User: The target is a peroxiredoxin from Nitrospirota.

Target sequence: MAAEMLGIMITKYEHPKHIVGIVKAARAAGRPVTIFLTDEGVRFTKDPTFLELITLDGVEISSCDHSRERVGIEEKADGISYGTQYNNAGMLQDSARVLVF

Starting minibinder: MPTLAELRAPNGVPVFEVGDDGDRKVIFRVEPDGSRRPLSEDEARRRADGLLSRAEIEELLAAVAEAN

A model of the two together, with the target as the first chain:
Amino acid sequence: MAAEMLGIMITKYEHPKHIVGIVKAARAAGRPVTIFLTDEGVRFTKDPTFLELITLDGVEISSCDHSRERVGIEEKADGISYGTQYNNAGMLQDSARVLVF
Amino acid sequence: MPTLAELRAPNGVPVFEVGDDGDRKVIFRVEPDGSRRPLSEDEARRRADGLLSRAEIEELLAAVAEAN
């Protein structure tokens, strides 16, 4: 049986190495991962260490579009879904446990 | 931005937050009512046992250690 989903809400641009490590550990445990970027966390859409996660099976990455605009990031990253903070937070509600950074 | 309560209220999903307690980064367990308690490293391991794998827990603790 598949392991229960891990939701990760990222609100600050900190800890790229360890966030990647957590996601990889979750995938090694067979756990689907959904990541929601908001506020300063949207700066991860320009972080090459973080962006390697786009290629992992079982990882979904969503970002708040309003936060992207507010921090001045003009381009949307391929492989990341952009939406409202409300819609993206709803996707975290399918998670069996949530980490918040 | 959705609150932690909005993330958890309907389902009671366990939430751990990396946040500030004074001048240190700590792990909080966020309760269904939105309250949060800072956890020691040992308490974080106990509270996350069965919810996260050993590897996930150790990476989470390493993130906190890096910030301090």
């Amino acid at each position: 049986m598949a392991a229960e989903m891990l939701g990760i809400m990222i609100t600050k641009y900190e800890h790229p190495k360890h966030i990647v490590g957590i996601v990889k550990a979750a995938r090694a445990a067979g756990r689907p991962v959904t990541i929601f970027l908001t506020d300063e966390g949207v700066r991860f859409t320009k972080d090459p260490t973080f962006l390697e996660l786009i290629t992992l099976d079982g990882v979904e990455i969503s970002s708040c579009d309003h936060s992207r605009e507010r921090v001045g990031i003009e381009e949307k990253a391929d492989g990341i879904s952009y939406g409202t903070q409300y819609n993206n937070a709803g996707m975290l509600q399918d998670s069996a446990r949530v980490l918040v950074f | 931005m959705p609150t932690l309560a909005e993330l958890r209220a309907p389902n009671g999903v366990p939430v751990f937050e990396v946040g500030d307690d004074g001048d240190r980064k700590v792990i909080f367990r966020v309760e269904p009512d939105g309250s949060r308690r800072p956890l020691s490293e040992d308490e974080a391991r106990r509270r996350a046992d069965g919810l996260l794998s050993r590897a996930e827990i150790e990476e989470l603790l390493a993130a906190v250690a890096e910030a301090n």

Reply: Every structure and binding effect discussed here is predicted, not measured.

User: Would the binder bind better or worse after L52I and E66N?

Reply: Far worse, by prediction. Binder loop residue L52 grazes target L6, R31, R97 and L99, whereas I52 rests on R97 alone. In the binder's third helix, E66 lies against target H18, which the shorter N66 hardly reaches. Either swap could be responsible, and the starting design remains the current lead.

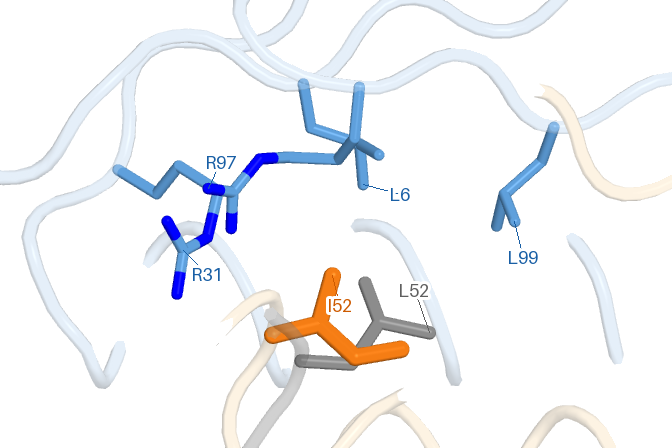
L52I beside target L6, R31, R97 and L99, with the old side chain gray, the new one orange and target residues blue. In every panel, a dashed line is a polar contact in that particular model; some don't hold up in repeat predictions, and the text doesn't count them.

User: Do V13S, P14F and A62H hurt binding?

Reply: Yes, predicted binding suffers badly. In the binder's loop before its first strand, V13 sits against target A96 and R97, and P14 makes a backbone hydrogen bond with target V98. S13 and F14 keep neither contact, and the binder shifts. Its position 62 only brushes target H18 before and after, so the loop swaps are the likelier cause.

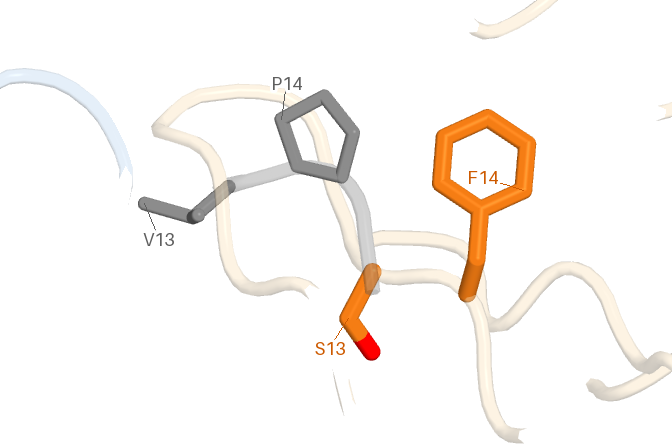
V13S and P14F, with the old binder overlaid on the new pose and no target residue near enough to draw.

User: What is your verdict on P14F, V15I and L51Q: help, hindrance or neither?

Reply: A large predicted hindrance. Binder F14 again lacks the bond to target V98, I15 loses a light touch on target V98 and V100, and the pose shifts. Binder Q51 retains the backbone hydrogen bond to target R97. Both P14F mutants slip similarly, suggesting that proline's rigid ring helps align the strand, though neither isolates that swap.

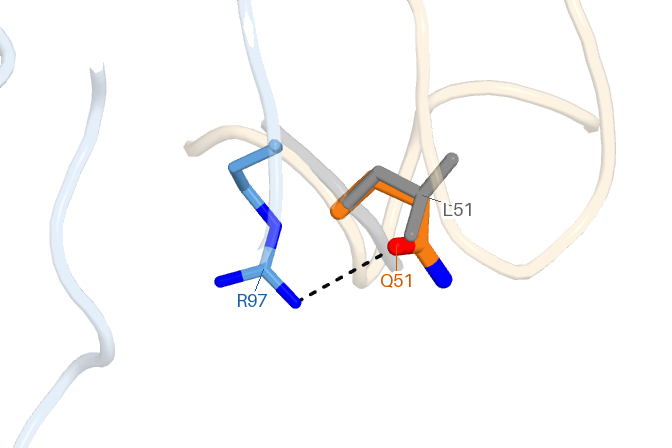
L51Q next to target R97.

User: Is the mutant with P2W, L52I and A55L worse at binding than the current lead?

Reply: Yes, it is modelled as much worse. Near the binder's N-terminus, P2 lies on target Q85 and A89, but bulky W2 ends up against target L6, R31 and R97 in a shifted pose. Binder I52 is displaced from that patch, and L55 loses alanine's faint contact with target A25. The rearrangement leaves no single swap to blame.

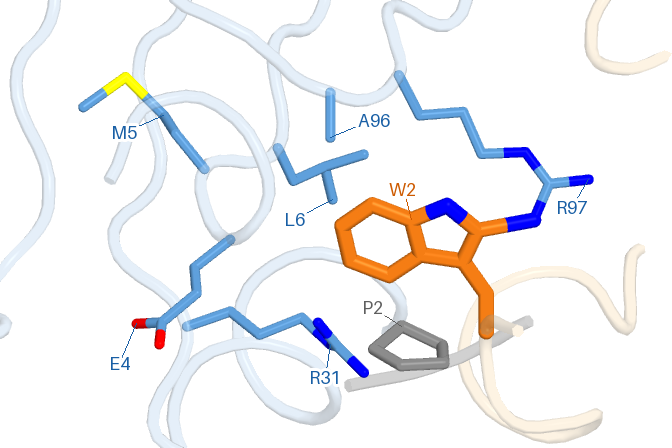
P2W near target L6, R31 and R97, with the old binder overlaid on the new pose.

User: Evaluate E56R with E66A against the current lead.

Reply: It is expected to underperform by a wide margin. Binder E56, in the third helix, leans on target A25 and A26 and forms a salt bridge with R31. An arginine there would plausibly repel R31. The binder docks differently, pairing R56 with target D39 and leaving A66 just touching target Q93.

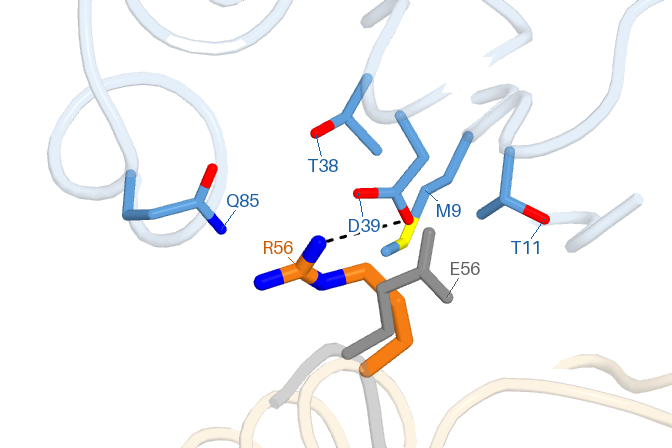
E56R near target T11 and D39, with the old binder superimposed on the new pose.

User: Describe the binding consequence of E56R with E66K.

Reply: Decline, as predicted. The binder again takes another pose, with R56 bridging to target D39 and K66 against target Q93, away from H18. The new salt bridge apparently cannot replace the original arrangement. The contacts do not clearly explain why this drop is milder than with E66A.

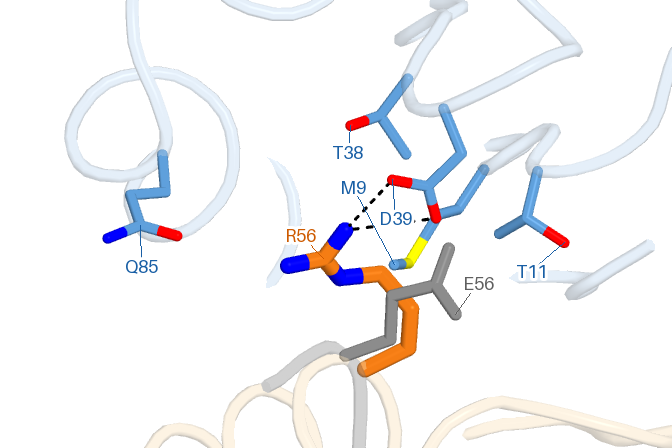
E56R near target M9, T11 and D39, with the old binder superimposed on the new pose.

User: Would binding be better or worse after L7I, V13L and F16Y?

Reply: Worse, the predictions say. In the binder's first helix, I7 keeps target M9 and L92 but trades A89 for V98. Binder L13 only skims target A96, and neighbouring P14 loses its bond to target V98. Binder Y16 preserves the backbone pairing with target V98 and V100 but loses phenylalanine's contact with L99. Even conservative swaps seem able to loosen this region.

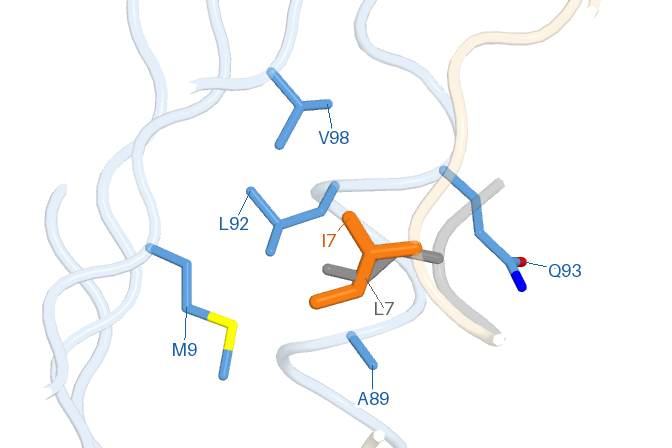
L7I among target M9, A89, L92 and V98.

User: Do V13Q and A63V hurt binding?

Reply: Yes, they are predicted to hurt. In the third helix, binder V63 keeps alanine's contacts with target H15 and H18 and adds F101. However, binder Q13 lets go of target A96 and R97, and the pose shifts, taking the binder's N-terminus off target Q85. An added hydrophobic contact need not mean a better design.

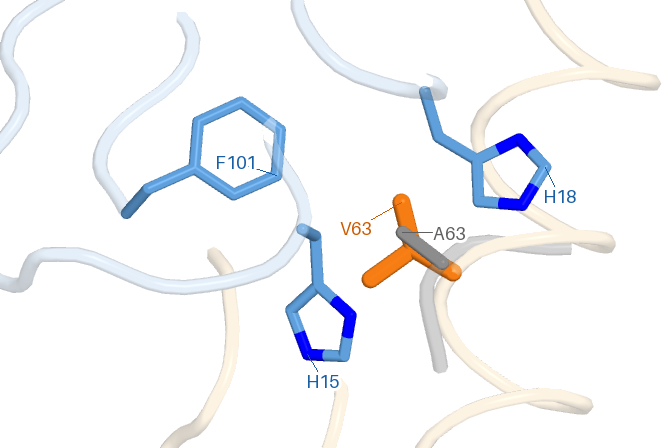
A63V beside target H15, H18 and F101.

User: Are V13D, E59D and A63Q a help, a hindrance or neither?

Reply: A severe hindrance to computed binding. No reliable pose emerges, so the new contacts are unknown. In the current lead, V13 meets target A96 and R97, E59 hydrogen-bonds to target H18 while lying across G21 and I22, and A63 tucks against target H15 and H18. Added charge, shorter reach and extra bulk could respectively disturb these fits.

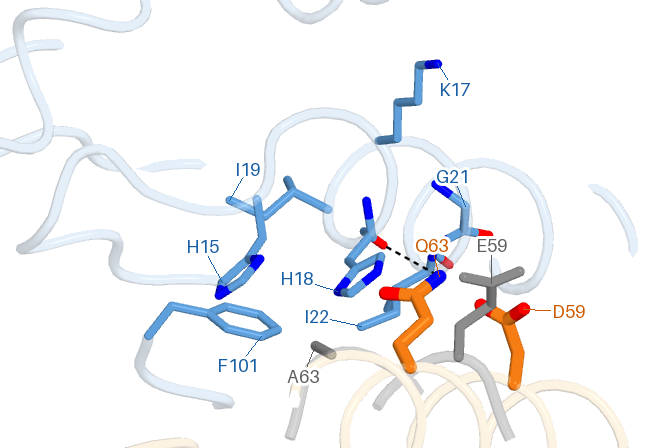
A63Q and E59D with target H15, H18, G21 and I22.

User: Is the mutant with M1Q and R47A worse than the current lead?

Reply: No, it is predicted to bind better, and it becomes the current lead. Binder Q1 keeps methionine's contact with target Q85 and adds a hydrogen bond to target D39, a polar partner suited to an amide. Position 47, in the binder's second helix, has no lasting target contact either way. The new bond is a plausible explanation, but R47A may contribute indirectly.

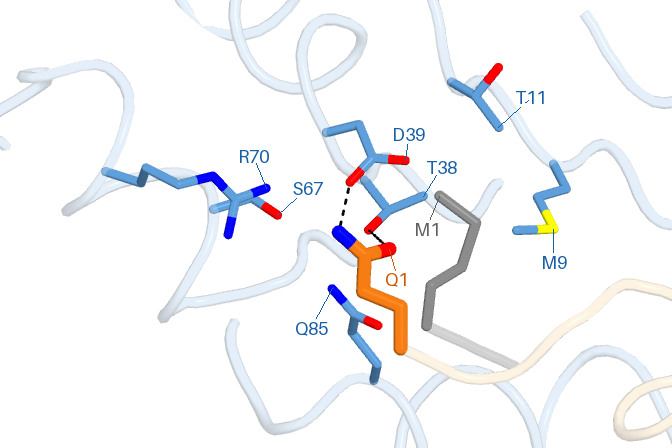
M1Q with target D39, Q85 and their neighbours.

User: Evaluate how R8Y, V13E and P14E affect this binder.

Reply: The mutant probably underperforms the current lead, going by the predictions. Binder R8 grazes target Q93, and Y8 makes only glancing contact with target A89, L92 and Q93. Binder E13 still rests on target A96, while binder E14 keeps the backbone bond to target V98 and adds one to A96. Elsewhere, binder P2 leaves target Q85. These contacts do not readily explain the decline.

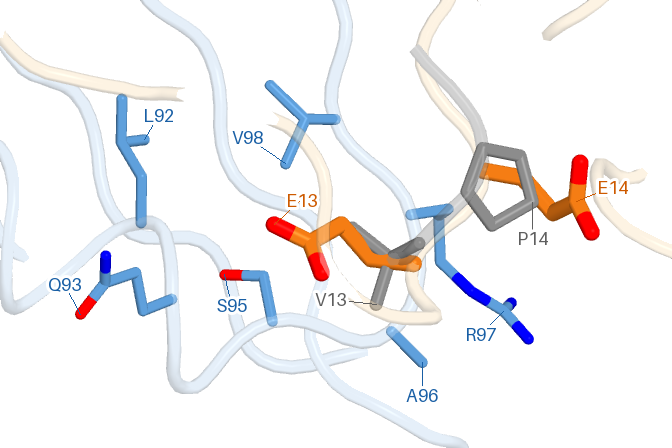
V13E and P14E alongside target A96, R97 and V98.

User: What follows from E56D and E66R?

Reply: Decline, and a steep predicted one, with no dependable pose. In the current lead, E56 pairs with target R31, while E66 forms a salt bridge with target K17 and a hydrogen bond with H18. Aspartate keeps the charge but may fall short, and arginine would put a positive charge near target K17. Either could matter.

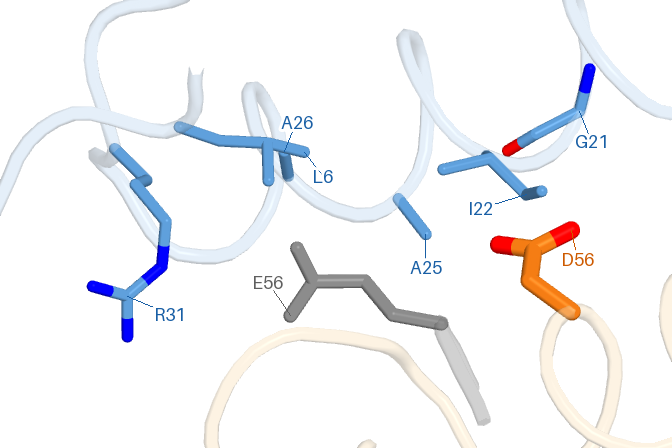
E56D with target A25, A26 and R31.

User: Would the binder do better or worse with P10K, E59Q and A62Q?

Reply: Better, by prediction, so these swaps join M1Q and R47A in the current lead. Binder Q59 keeps the hydrogen bond to target H18 and the contacts with G21 and I22, so its charge seems dispensable. Binder Q62 settles against target H18, which alanine scarcely reaches.

Binder K10 loses proline's faint contact with target Q93, but nearby R8 now meets target L92 and hydrogen-bonds to the M91 backbone. Binder L4 moves from target V100 to L92. Removing proline may let the first helix resettle, though the credit cannot be divided.

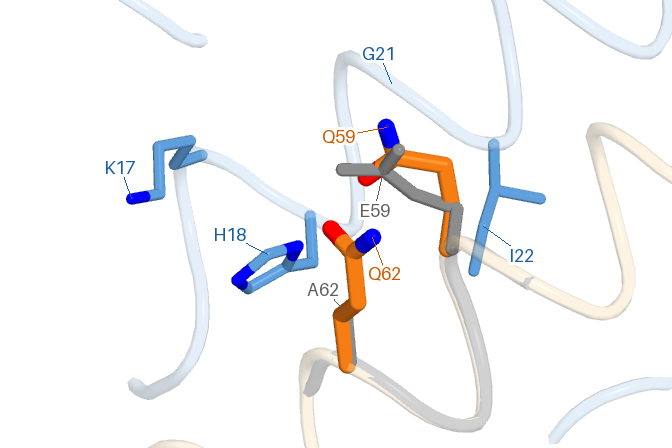
E59Q and A62Q facing target K17, H18, G21 and I22.

User: Do E17D and Q59R hurt binding?

Reply: No, predicted binding is essentially unchanged, and the current lead stays. On the binder's first strand, D17 touches target V100 as E17 does. Binder R59 gives up the hydrogen bond to target H18 but still covers G21 and I22, suggesting that this bond is not essential.

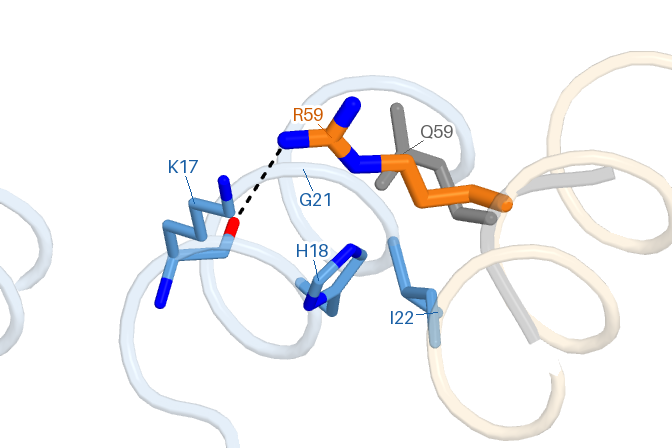
Q59R near target H18, G21 and I22.

User: What is the verdict on E17M with Q62K: help, hindrance or neither?

Reply: A hindrance, as modelled. Binder M17 still contacts target V100, and binder K62 still contacts target H18, so the contacts offer no explanation. Lysine's charge might be unwelcome near target K17, but that is conjecture.

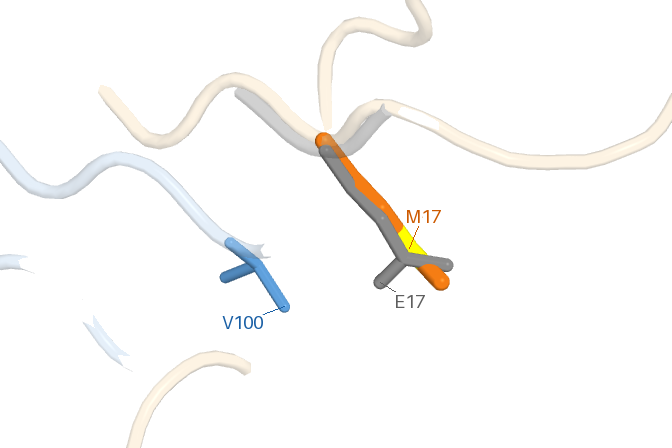
E17M beside target V100.

User: Does the mutant with S53D, E56Q and Q59F bind worse than the current lead?

Reply: Yes, it is predicted to be far worse. Binder D53, in a loop where serine only brushes the target, gains a salt bridge with target R31. Neutral Q56 loses its own bridge and moves from target A25 and A26 to I22. Binder F59 covers target H18, G21 and I22, but neither it nor binder E66 now hydrogen-bonds to H18. The relocated salt bridge apparently fails to offset these changes.

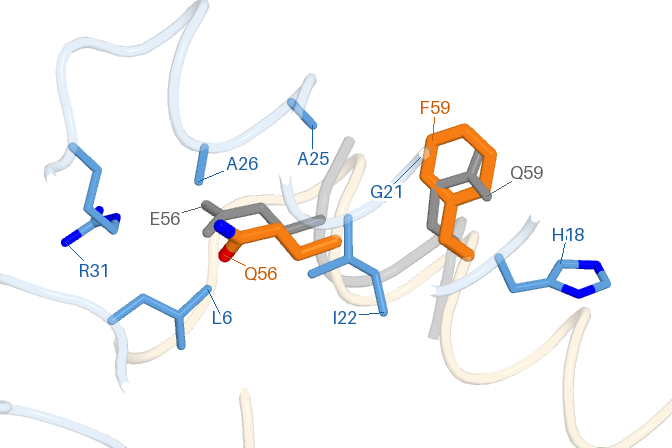
E56Q and Q59F among target H18, I22, A25, A26 and R31.

User: Which design is best overall?

Reply: The one carrying M1Q, P10K, R47A, E59Q and A62Q. It is predicted to bind far better than the start, with a confidently modelled interface.

Final sequence: QPTLAELRAKNGVPVFEVGDDGDRKVIFRVEPDGSRRPLSEDEARRAADGLLSRAEIEQLLQAVAEAN

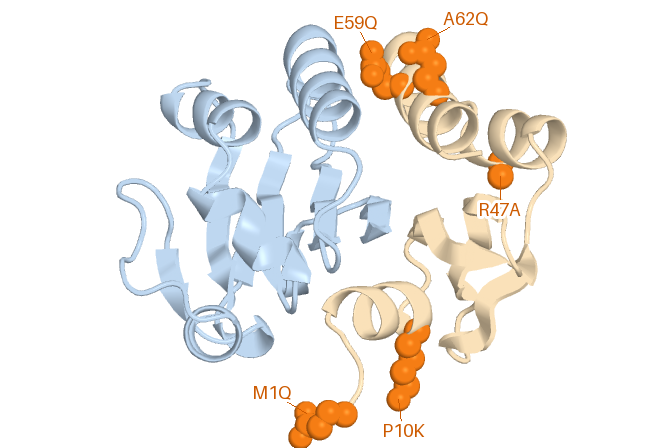
The final complex, with the target pale blue, the binder pale orange and side chains that differ from the start as orange spheres.

User: What does this target want from a binder?

Reply: The predictions favor a binder strand paired with the target's C-terminal strand, through backbone bonds from binder P14, F16 and V18 to target V98 and V100. Nonpolar side chains support that pairing: binder V13 on target A96 and R97, F16 on target L99, and V18 on target F101.

Along the binder's third helix, they favor glutamates at 56 and 66, facing target R31 and K17, and hydrophobic L60 against target I22 and F101. Neutral glutamines at binder 59 and 62 and a small alanine at 63 suit the area around target H18. In the first helix, the best design places nonpolar L4 on target M91 and L92, with R8 donating hydrogen bonds to the nearby target backbone.

The predictions argue against replacing binder V13 or P14, or shortening, neutralizing or reversing the acids at 56 and 66. Every mutant that does so fares worse, although each carries several swaps, so these preferences remain inferences. Above all, they favor keeping the strand pairing and helix salt bridges in place over gaining new contacts at their expense.